Substitutions in a nanobody modelled against a SinR family protein

The target is a SinR family protein from Phyllobacteriaceae, possibly a single domain of it: MIIYAVLPETDSPALDGRIFELFQGNCRKIGVGQWLIAANLTVQGVTELIGVDKGTYGRTVVVGVESYYGWHLKDVWDWIALKRGQP

The starting nanobody, numbered sequentially along its chain, is: EVQLVESGGGLVQAGGSLRLSCAASGFSIIGATAYWYRQAPGKEREWVAAISSSGITLYADSVKGRFTISRDNSKNTVYLQMNSLKPEDTAVYYCNVDKQRRPGVVDSYWGQGTQVTVSS

The predicted pose of the binder on its target:
């Protein structure tokens, strides 16, 4: 699957709920206003299904993850590797 | 007056099929994202399927491969084709449409629901 980051300007419980509802089992909140999603969708599809493109959650960007590195919980890295390997 | 009206529910044997319709009036579904939800007795409402304004679809794991959401903008209608129905699919099915009224303002419309009962 493709990994996307959903990056709202401000934390939004409404956005959290929508992401979790649509992408349960394929999403992970890794910090305040920091979501990862795994999907076999275009970035346009992800934004439209959530409603980001309509401004529902304020200023928000969705980006495709081509590469990643950093310092975080091990299970986050394991989750990314697992989801990228899934069809 | 703004309405979403679901139809096509009923009683069906397990393994059977039903097609639900959600007809909108008083507003256009063009540019809107539509969703199907269901609620079984004593359970929380759960999301079933979504279709974006450009026709991109997503399904809950429990219905993937059996249900198909579609839209016909010319008829102002959203559909849910339900195949290989199971008793666990028994619920009231709701249509939900999110329509942007202006930038940053989204109205959420809900139908009254249609009962689907799947007997074993």
């Amino acid at each position: 699957m493709i990994i996307y980051a959903v990056l709202p300007e401000t934390d939004s419980p409404a956005l959290d709920g929508r992401i979790f509802e649509l992408f349960q089992g394929n999403c992970r909140k890794i910090g305040v206003g920091q979501w990862l999603i795994a999907a076999n969708l275009t970035v346009q599809g992800v934004t439209e299904l959530i409603g980001v493109d309509k401004g529902t959650y304020g200023r928000t960007v969705v980006v495709g993850v081509e590469s990643y590195y950093g310092w975080h919980l091990k299970d986050v890295w394991d989750w990314i590797a697992l989801k990228r390997g899934q069809p | 007056e703004v309405q979403l009206v679901e139809s096509g529910g009923g009683l069906v044997q397990a393994g059977g099929s039903l097609r639900l319709s959600c007809a909108a009036s008083g507003f256009s579904i063009i540019g809107a994202t539509a969703y199907w939800y269901r609620q079984a007795p004593g359970k929380e409402r759960e999301w079933v399927a979504a279709i974006s304004s450009s026709g991109i679809t997503l399904y809950a794991d429990s219905v993937k491969g059996r249900f198909t959401i579609s839209r016909d903008n010319s008829k102002n209608t959203v559909y849910l084709q339900m195949n290989s129905l199971k008793p666990e699919d028994t619920a009231v099915y709701y249509c939900n449409v999110d329509k942007q009224r202006r930038p940053g303002v989204v109205d959420s419309y809900w139908g009254q629901g249609t009962q689907v009962t799947v007997s074993s």

All structures and effects on binding are estimates from computational prediction, and none has been measured.

The first step combines T57I, N96Q and Q100L, and predicted affinity decreases sharply. In the starting design, which is the initial template, CDR3 residue Gln100 rests against target Lys54 and hydrogen bonds to its backbone, a bond that a leucine side chain cannot make. Binder Thr57 and Asn96 only graze target Leu41 and Arg18, respectively. The variant has no reliable docked structure, so its own contacts are unknown.

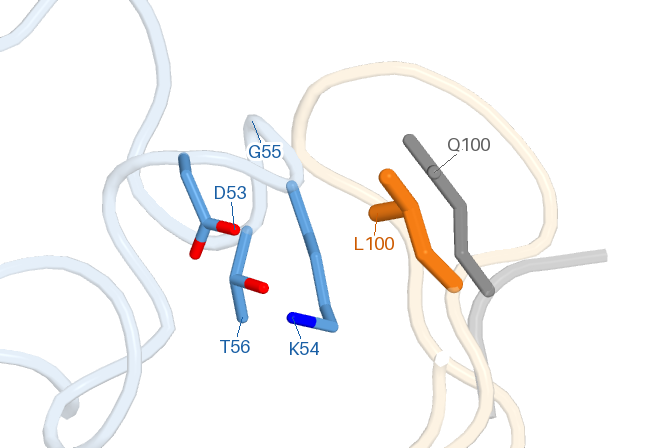
Q100L near target Lys54, Gly55 and Thr56, with the old side chain gray, the new one orange and target residues blue. In every panel, a dashed line is a polar contact in that particular model; the description keeps to bonds found in a majority of the models.

The second step pairs T57I and Q100L with V105T, and the modelled interaction again gets much weaker, with no settled binding position. Binder Val105 in CDR3 has no stable contact to lose. Suspicion falls on the two substitutions shared with the first step, but they cannot be separated.

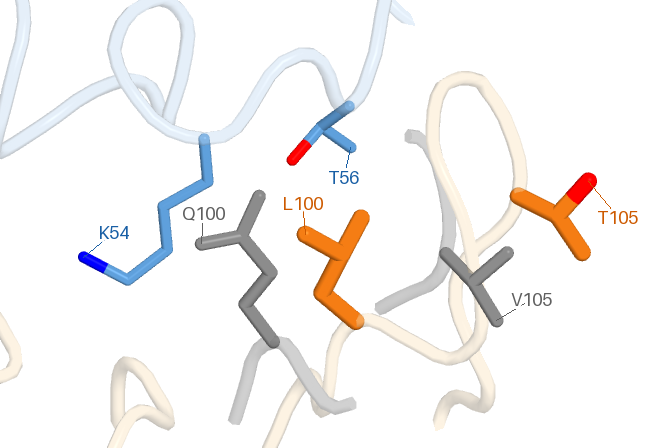
Q100L and V105T with target Lys54 and Thr56.

T33S in CDR1 with A50G in CDR2 is predicted to impair binding severely. Binder Thr33 hydrogen bonds to the backbone of target Glu48, and binder Ala50 lightly touches target Leu49. Each substitution removes a methyl group, which may loosen the fit against this helix, although the complex is too uncertain to show it.

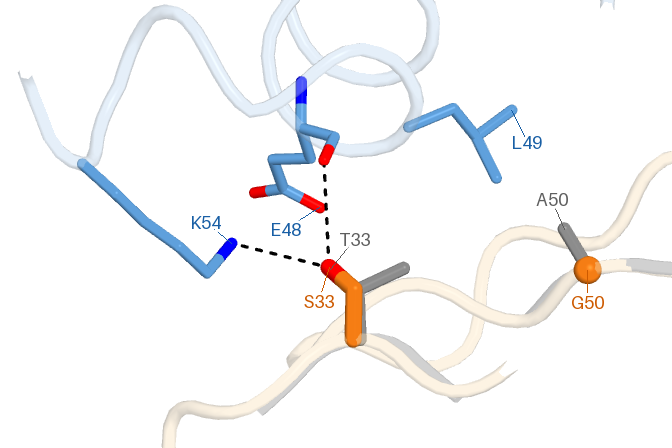
T33S and A50G with target Glu48, Leu49 and Lys54.

With S53M and I56N, both in CDR2, predicted affinity decreases greatly and no dependable complex forms. Binder Ile56 lies against target Gly45, where the lack of a side chain exposes the helix surface, and polar asparagine is probably a poorer cover. Methionine also adds bulk where binder Ser53 skims target Glu48 and Lys54.

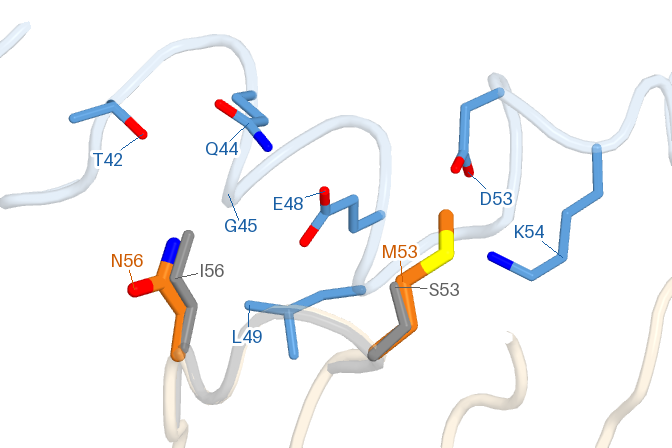
I56N and S53M near target Gly45, Glu48 and Lys54.

The next step makes A34V and V105T, and the modelled interaction gets stronger. Binder position 34 in CDR1 has no steady target contact before or after, and Thr105 only brushes target Thr56. Elsewhere, binder Thr33 gains contact with target Leu49, binder Asn96 hydrogen bonds to target Arg18, and binder Gln100 moves from target Lys54 to target Gly55. The benefit may therefore come indirectly, from repositioned loops. This variant becomes the template.

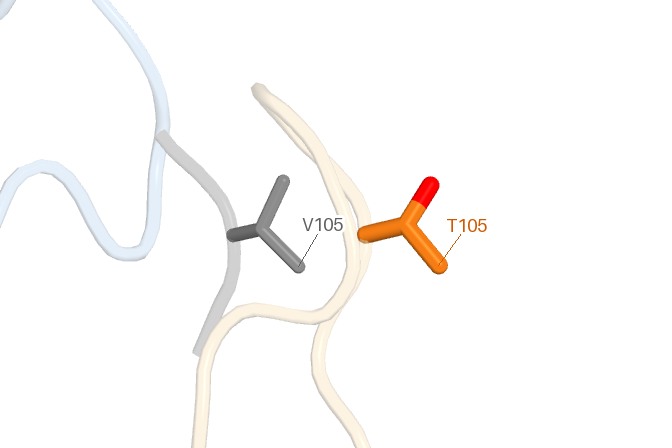
V105T, with no target residue close enough to be drawn.

Introducing T33R, Y35E and S54H decreases predicted affinity steeply and leaves the complex unresolved. Binder Tyr35 in CDR1 lies against target Arg18 and Leu22 and hydrogen bonds to the backbone of target Leu49; glutamate has neither its ring nor its reach. The hydrogen bonds from binder Thr33 and Ser54 to target Glu48 are also at risk.

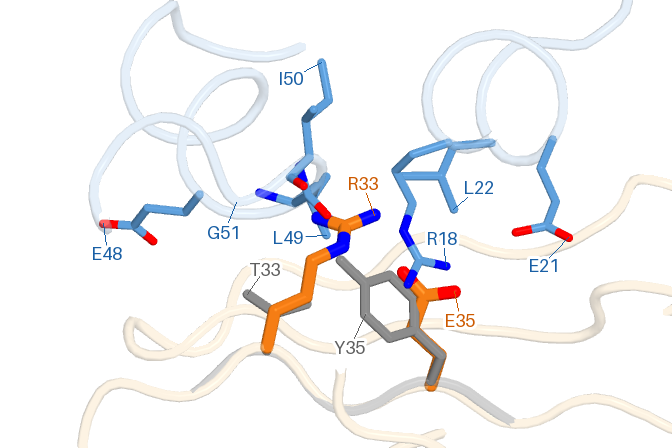
Y35E and T33R near target Arg18, Leu22, Glu48 and Leu49.

S52R with Q100H makes the modelled interaction much weaker, and the nanobody cannot be placed reliably. Binder Ser52 in CDR2 hydrogen bonds to target Glu48 while fitting against it and Leu49. Arginine complements the charge but may be too large for the space. Histidine may also alter how binder position 100 meets target Gly55 and Thr56.

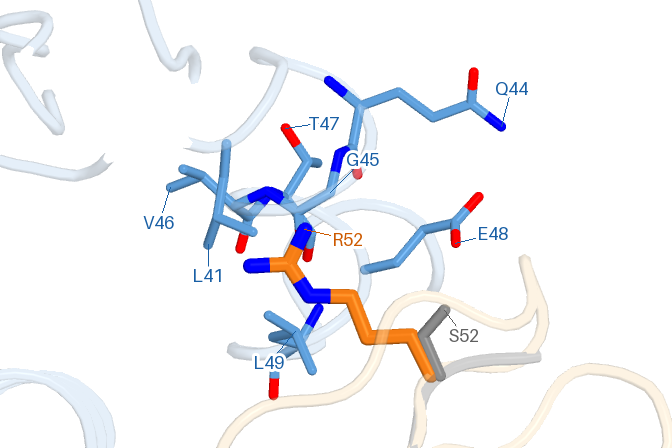
S52R near target Gly45, Glu48 and Leu49.

G31N, T33P and D98E together are predicted to impair binding. Binder Glu98 keeps the salt bridge that Asp98 makes with target Arg18, while binder Asn31 gives up a faint contact with target Lys54. Binder Pro33 rests on that lysine but, having no hydroxyl, loses the bond to the target Glu48 backbone. Binder Ser52 and Ser54 also lose their bonds to Glu48, and binder Tyr35 leaves target Leu22. New bonds from binder Ser53 to Glu48, and contact between binder Gln100 and target Lys54, apparently do not compensate.

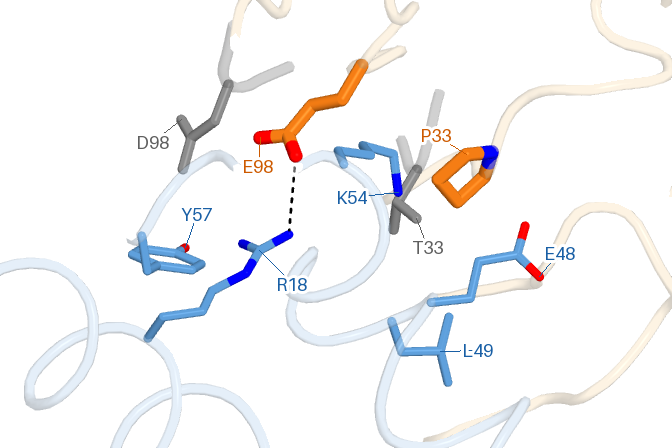
T33P and D98E with target Arg18, Glu48, Leu49 and Lys54.

After S54N and V106S, predicted affinity decreases sharply, and no credible arrangement emerges. Asparagine changes the geometry of the group with which binder Ser54 bonds to target Glu48. Serine puts a polar group where binder Val106, in CDR3, lies against target Thr56 and Tyr57. Either change could be responsible.

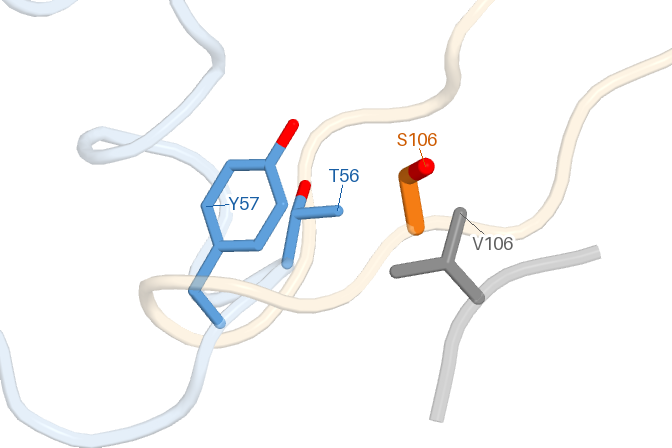
V106S near target Thr56 and Tyr57.

The combination of Y35P, S52K and V106I is predicted to impair binding heavily, with no trustworthy complex. Proline removes the ring and hydroxyl of binder Tyr35 and may distort its strand. Lysine is a second long, positive residue in the close-fitting site of binder Ser52 beside target Glu48. Isoleucine at binder position 106 is conservative by comparison.

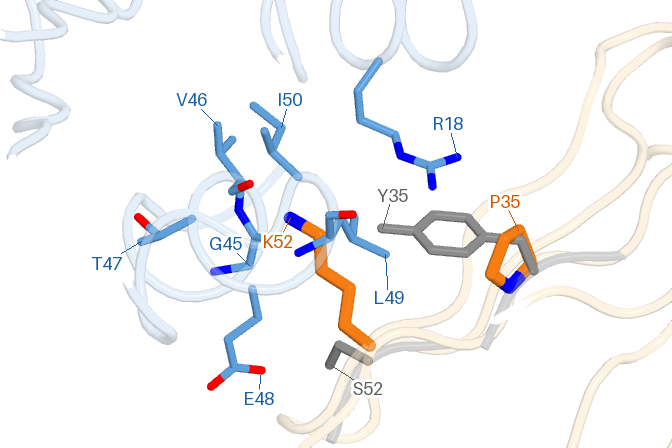
Y35P and S52K near target Arg18, Glu48 and Leu49.

For G55S with Q100E, the modelled interaction gets far weaker and its geometry becomes uncertain. Binder Gly55 in CDR2 makes no lasting contact. Binder Gln100 hydrogen bonds to the backbone of target Gly55, and glutamate, although similar in shape, introduces a negative charge that may suit this loop poorly.

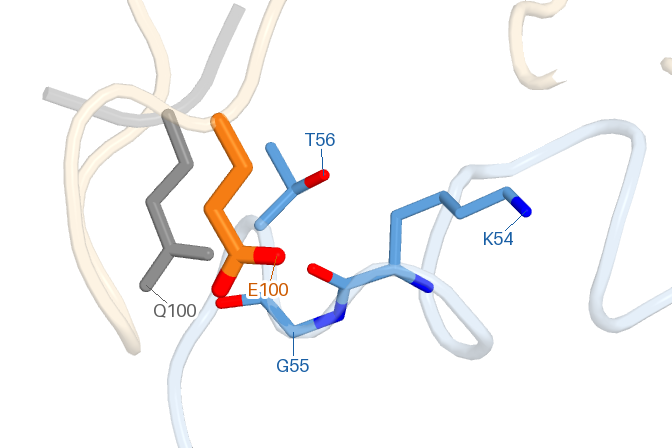
Q100E near target Lys54, Gly55 and Thr56.

A50G and G104E bring a large decrease in predicted affinity, again without a defined complex. Binder Gly104 in CDR3 skirts target Thr56, Tyr57 and Gly58, so glutamate may crowd that loop or restrict the binder's backbone. A50G, beside target Leu49, has now appeared in two unfavorable variants but is not tested alone.

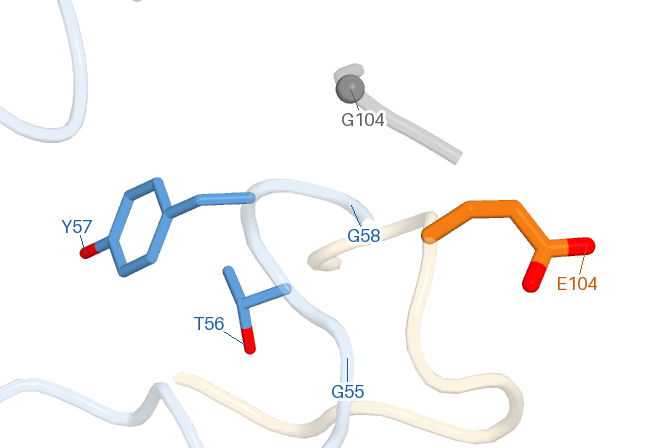
G104E near target Gly55, Thr56, Tyr57 and Gly58.

With G31L, Y35L and D98A, the modelled interaction weakens drastically and no reliable docking remains. Alanine cannot form the salt bridge from binder Asp98 to target Arg18. Leucine keeps binder position 35 hydrophobic but cannot hydrogen bond to the target Leu49 backbone, and at position 31 it adds bulk near target Lys54. Changing two partners of Arg18 at once is a plausible cause.

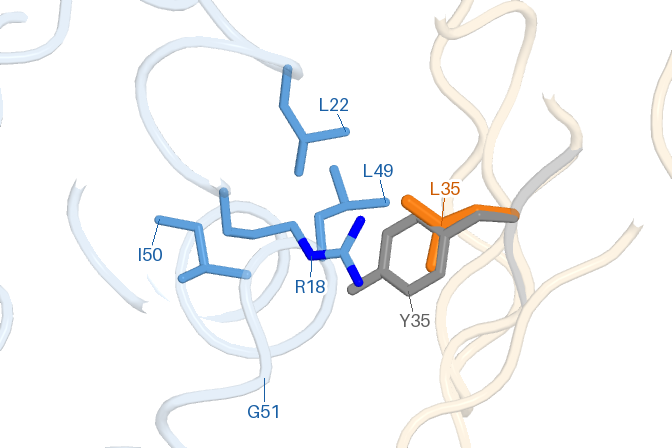
Y35L near target Arg18, Leu22 and Leu49.

The following step combines T33R and N96Q, and predicted affinity increases. Binder Arg33 trades the threonine's contacts with target Glu48 and Leu49 for packing against target Ile50 and Gly51. That contact may outweigh the cost of placing a positive charge near target Arg18. Binder Gln96 only grazes Arg18, to which Asn96 was hydrogen bonded, and binder Gln100 packs less against target Gly55. Both substitutions appeared earlier in unfavorable variants, which suggests that their partners or the older template caused those losses. The pair is carried into the template.

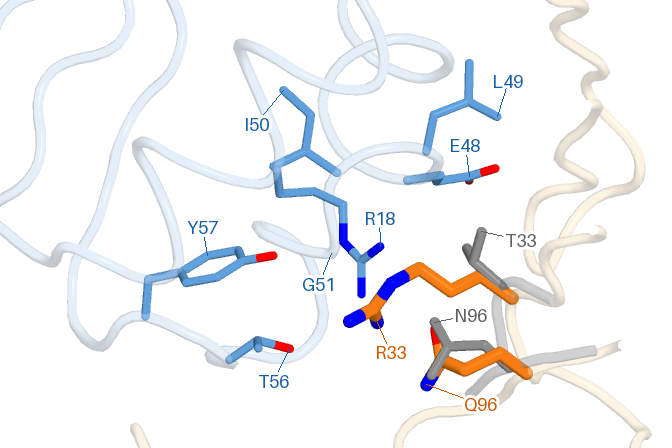
T33R and N96Q with target Arg18, Glu48, Ile50 and Gly51.

Y35D with Q100S is predicted to impair binding greatly, leaving the nanobody without a clear placement. In this template, binder Tyr35 also hydrogen bonds to target Arg18. Aspartate offers an opposite charge but is probably too short to span the site to target Leu22 and Leu49. Serine likewise shortens binder position 100, where glutamine bonds to target Gly55 and Thr56.

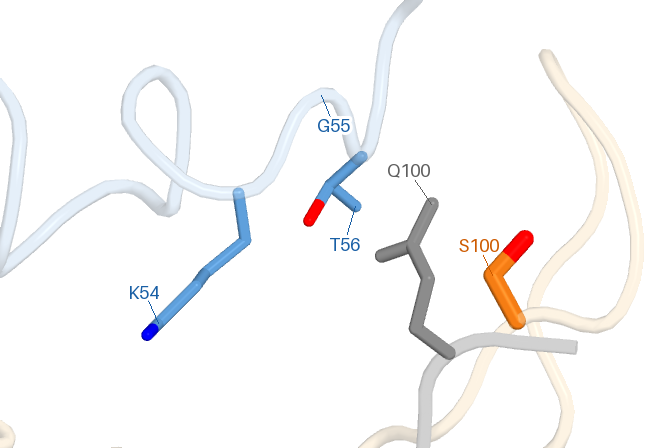
Q100S near target Lys54, Gly55 and Thr56.

When L58Y and T105D are introduced, predicted affinity decreases steeply and the complex is poorly defined. Binder Leu58 in CDR2 fits a hydrophobic patch of target Leu22, Phe23 and Leu49, where a larger ring with a polar tip may not fit. Aspartate also adds charge where binder Thr105 brushes target Thr56.

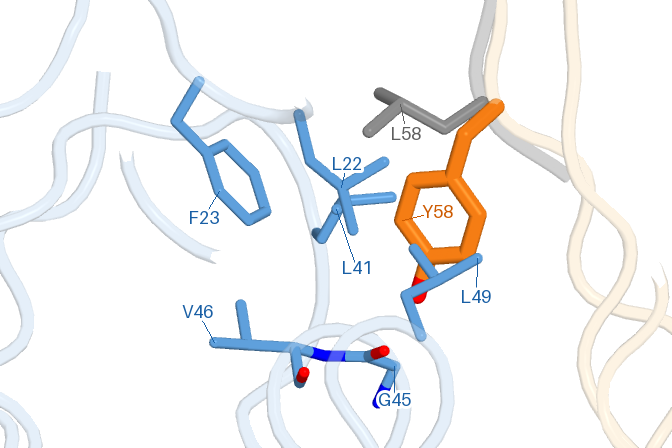
L58Y near target Leu22, Phe23 and Leu49.

R33Y, Y35W and T57Y make the modelled interaction much weaker, with no convincing docked structure. Tyrosine replaces the flexible binder Arg33 against target Ile50 and Gly51, tryptophan removes the hydroxyl of binder Tyr35, and binder position 57 grows beside target Leu41 and Leu49. Three bulky rings may be more than this surface accommodates.

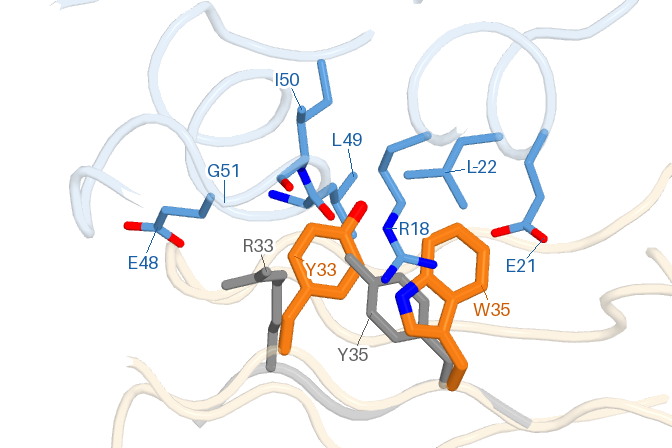
R33Y and Y35W near target Arg18, Leu22, Ile50 and Gly51.

G31S, Y35F and S54R produce a large decrease in predicted affinity. Binder Phe35 still lies against target Arg18 and Leu22 but loses the hydrogen bonds to Arg18 and the target Leu49 backbone. Binder Arg54 forms a salt bridge with target Glu48 and a hydrogen bond with target Gln44, while binder Ser31 stays marginally in touch with target Lys54. Binder Ser52 loses contact with Leu49, and binder Gln100 its bond to target Gly55. The pattern suggests that the tyrosine hydroxyl matters more than the new salt bridge, although Y35F is not isolated.

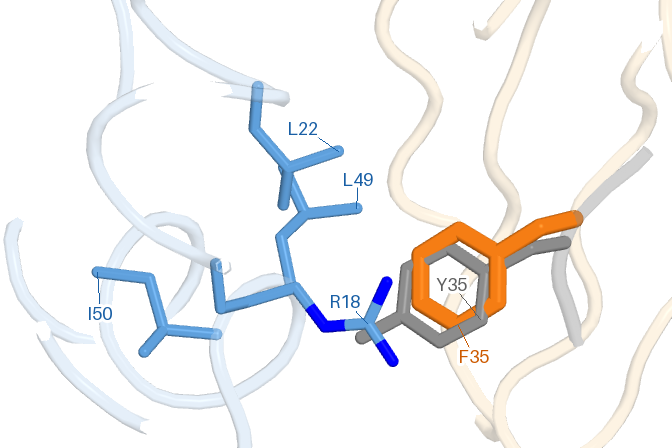
Y35F with target Arg18, Leu22, Leu49 and Ile50.

Combining G55S, Q100L and V106A increases predicted affinity. Binder Ser55, like the glycine, has no stable contact. Binder Leu100 gives up the hydrogen bonds to target Gly55 and Thr56 and only skims that region, and binder Ala106 touches Thr56 less than valine does. Binder Ser53 gains a hydrogen bond to target Glu48, but the contacts do not fully explain the improvement. The bonds from Gln100 appear dispensable here, so their loss is a doubtful explanation for earlier outcomes. All three substitutions are retained.

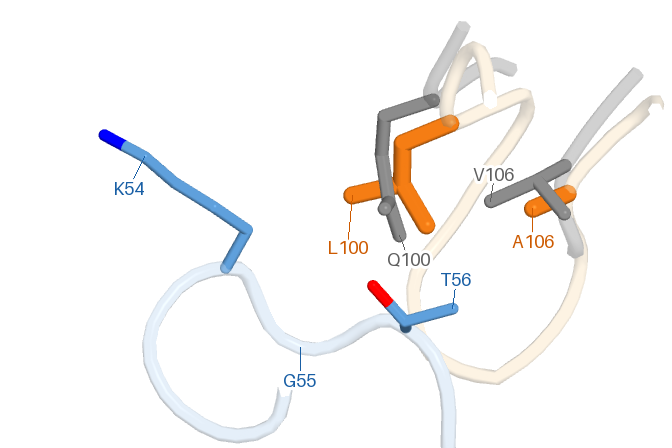
Q100L and V106A with target Lys54, Gly55 and Thr56.

This last variant is the best overall, with a confidently modelled interface and much higher predicted affinity than the start. It carries T33R, A34V, G55S, N96Q, Q100L, V105T and V106A: EVQLVESGGGLVQAGGSLRLSCAASGFSIIGARVYWYRQAPGKEREWVAAISSSSITLYADSVKGRFTISRDNSKNTVYLQMNSLKPEDTAVYYCQVDKLRRPGTADSYWGQGTQVTVSS

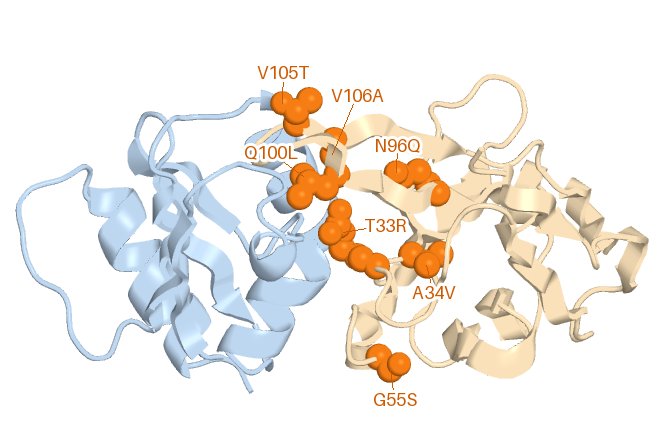
The final complex, with the target pale blue, the binder pale orange and side chains that differ from the start as orange spheres.

The predictions favor a binder that surrounds target Arg18 with polar partners and covers the neighboring hydrophobic patch. Binder Asp98 supplies the salt bridge, and Tyr35, Tyr37 and Gln96 supply hydrogen bonds in the final model. Position 35 appears to need both a ring and a hydroxyl, since every variant replacing this tyrosine lowers predicted affinity, though always alongside other changes. Binder framework residues Tyr37 and Trp47, never varied, cover target Glu21, with Trp47 also reaching Leu22. Aliphatic binder residues Ile56 and Leu58 together cover target Gly45, Leu22, Phe23 and Leu49.

Around target Glu48, the models favor small hydroxyl side chains at binder positions 52 to 54. The long Arg33 suits target Leu49, Ile50 and Gly51 despite the nearby like charge. At the target's Lys54 to Gly58 loop, light contact from uncharged CDR3 residues seems sufficient, with binder Gly104 making a backbone hydrogen bond to target Gly55. The predictions argue against long positive residues at binder positions 52 and 54, acidic residues at 100, 104 and 105, and polar replacements at 56 and 58, although each of these inferences rests on combined substitutions.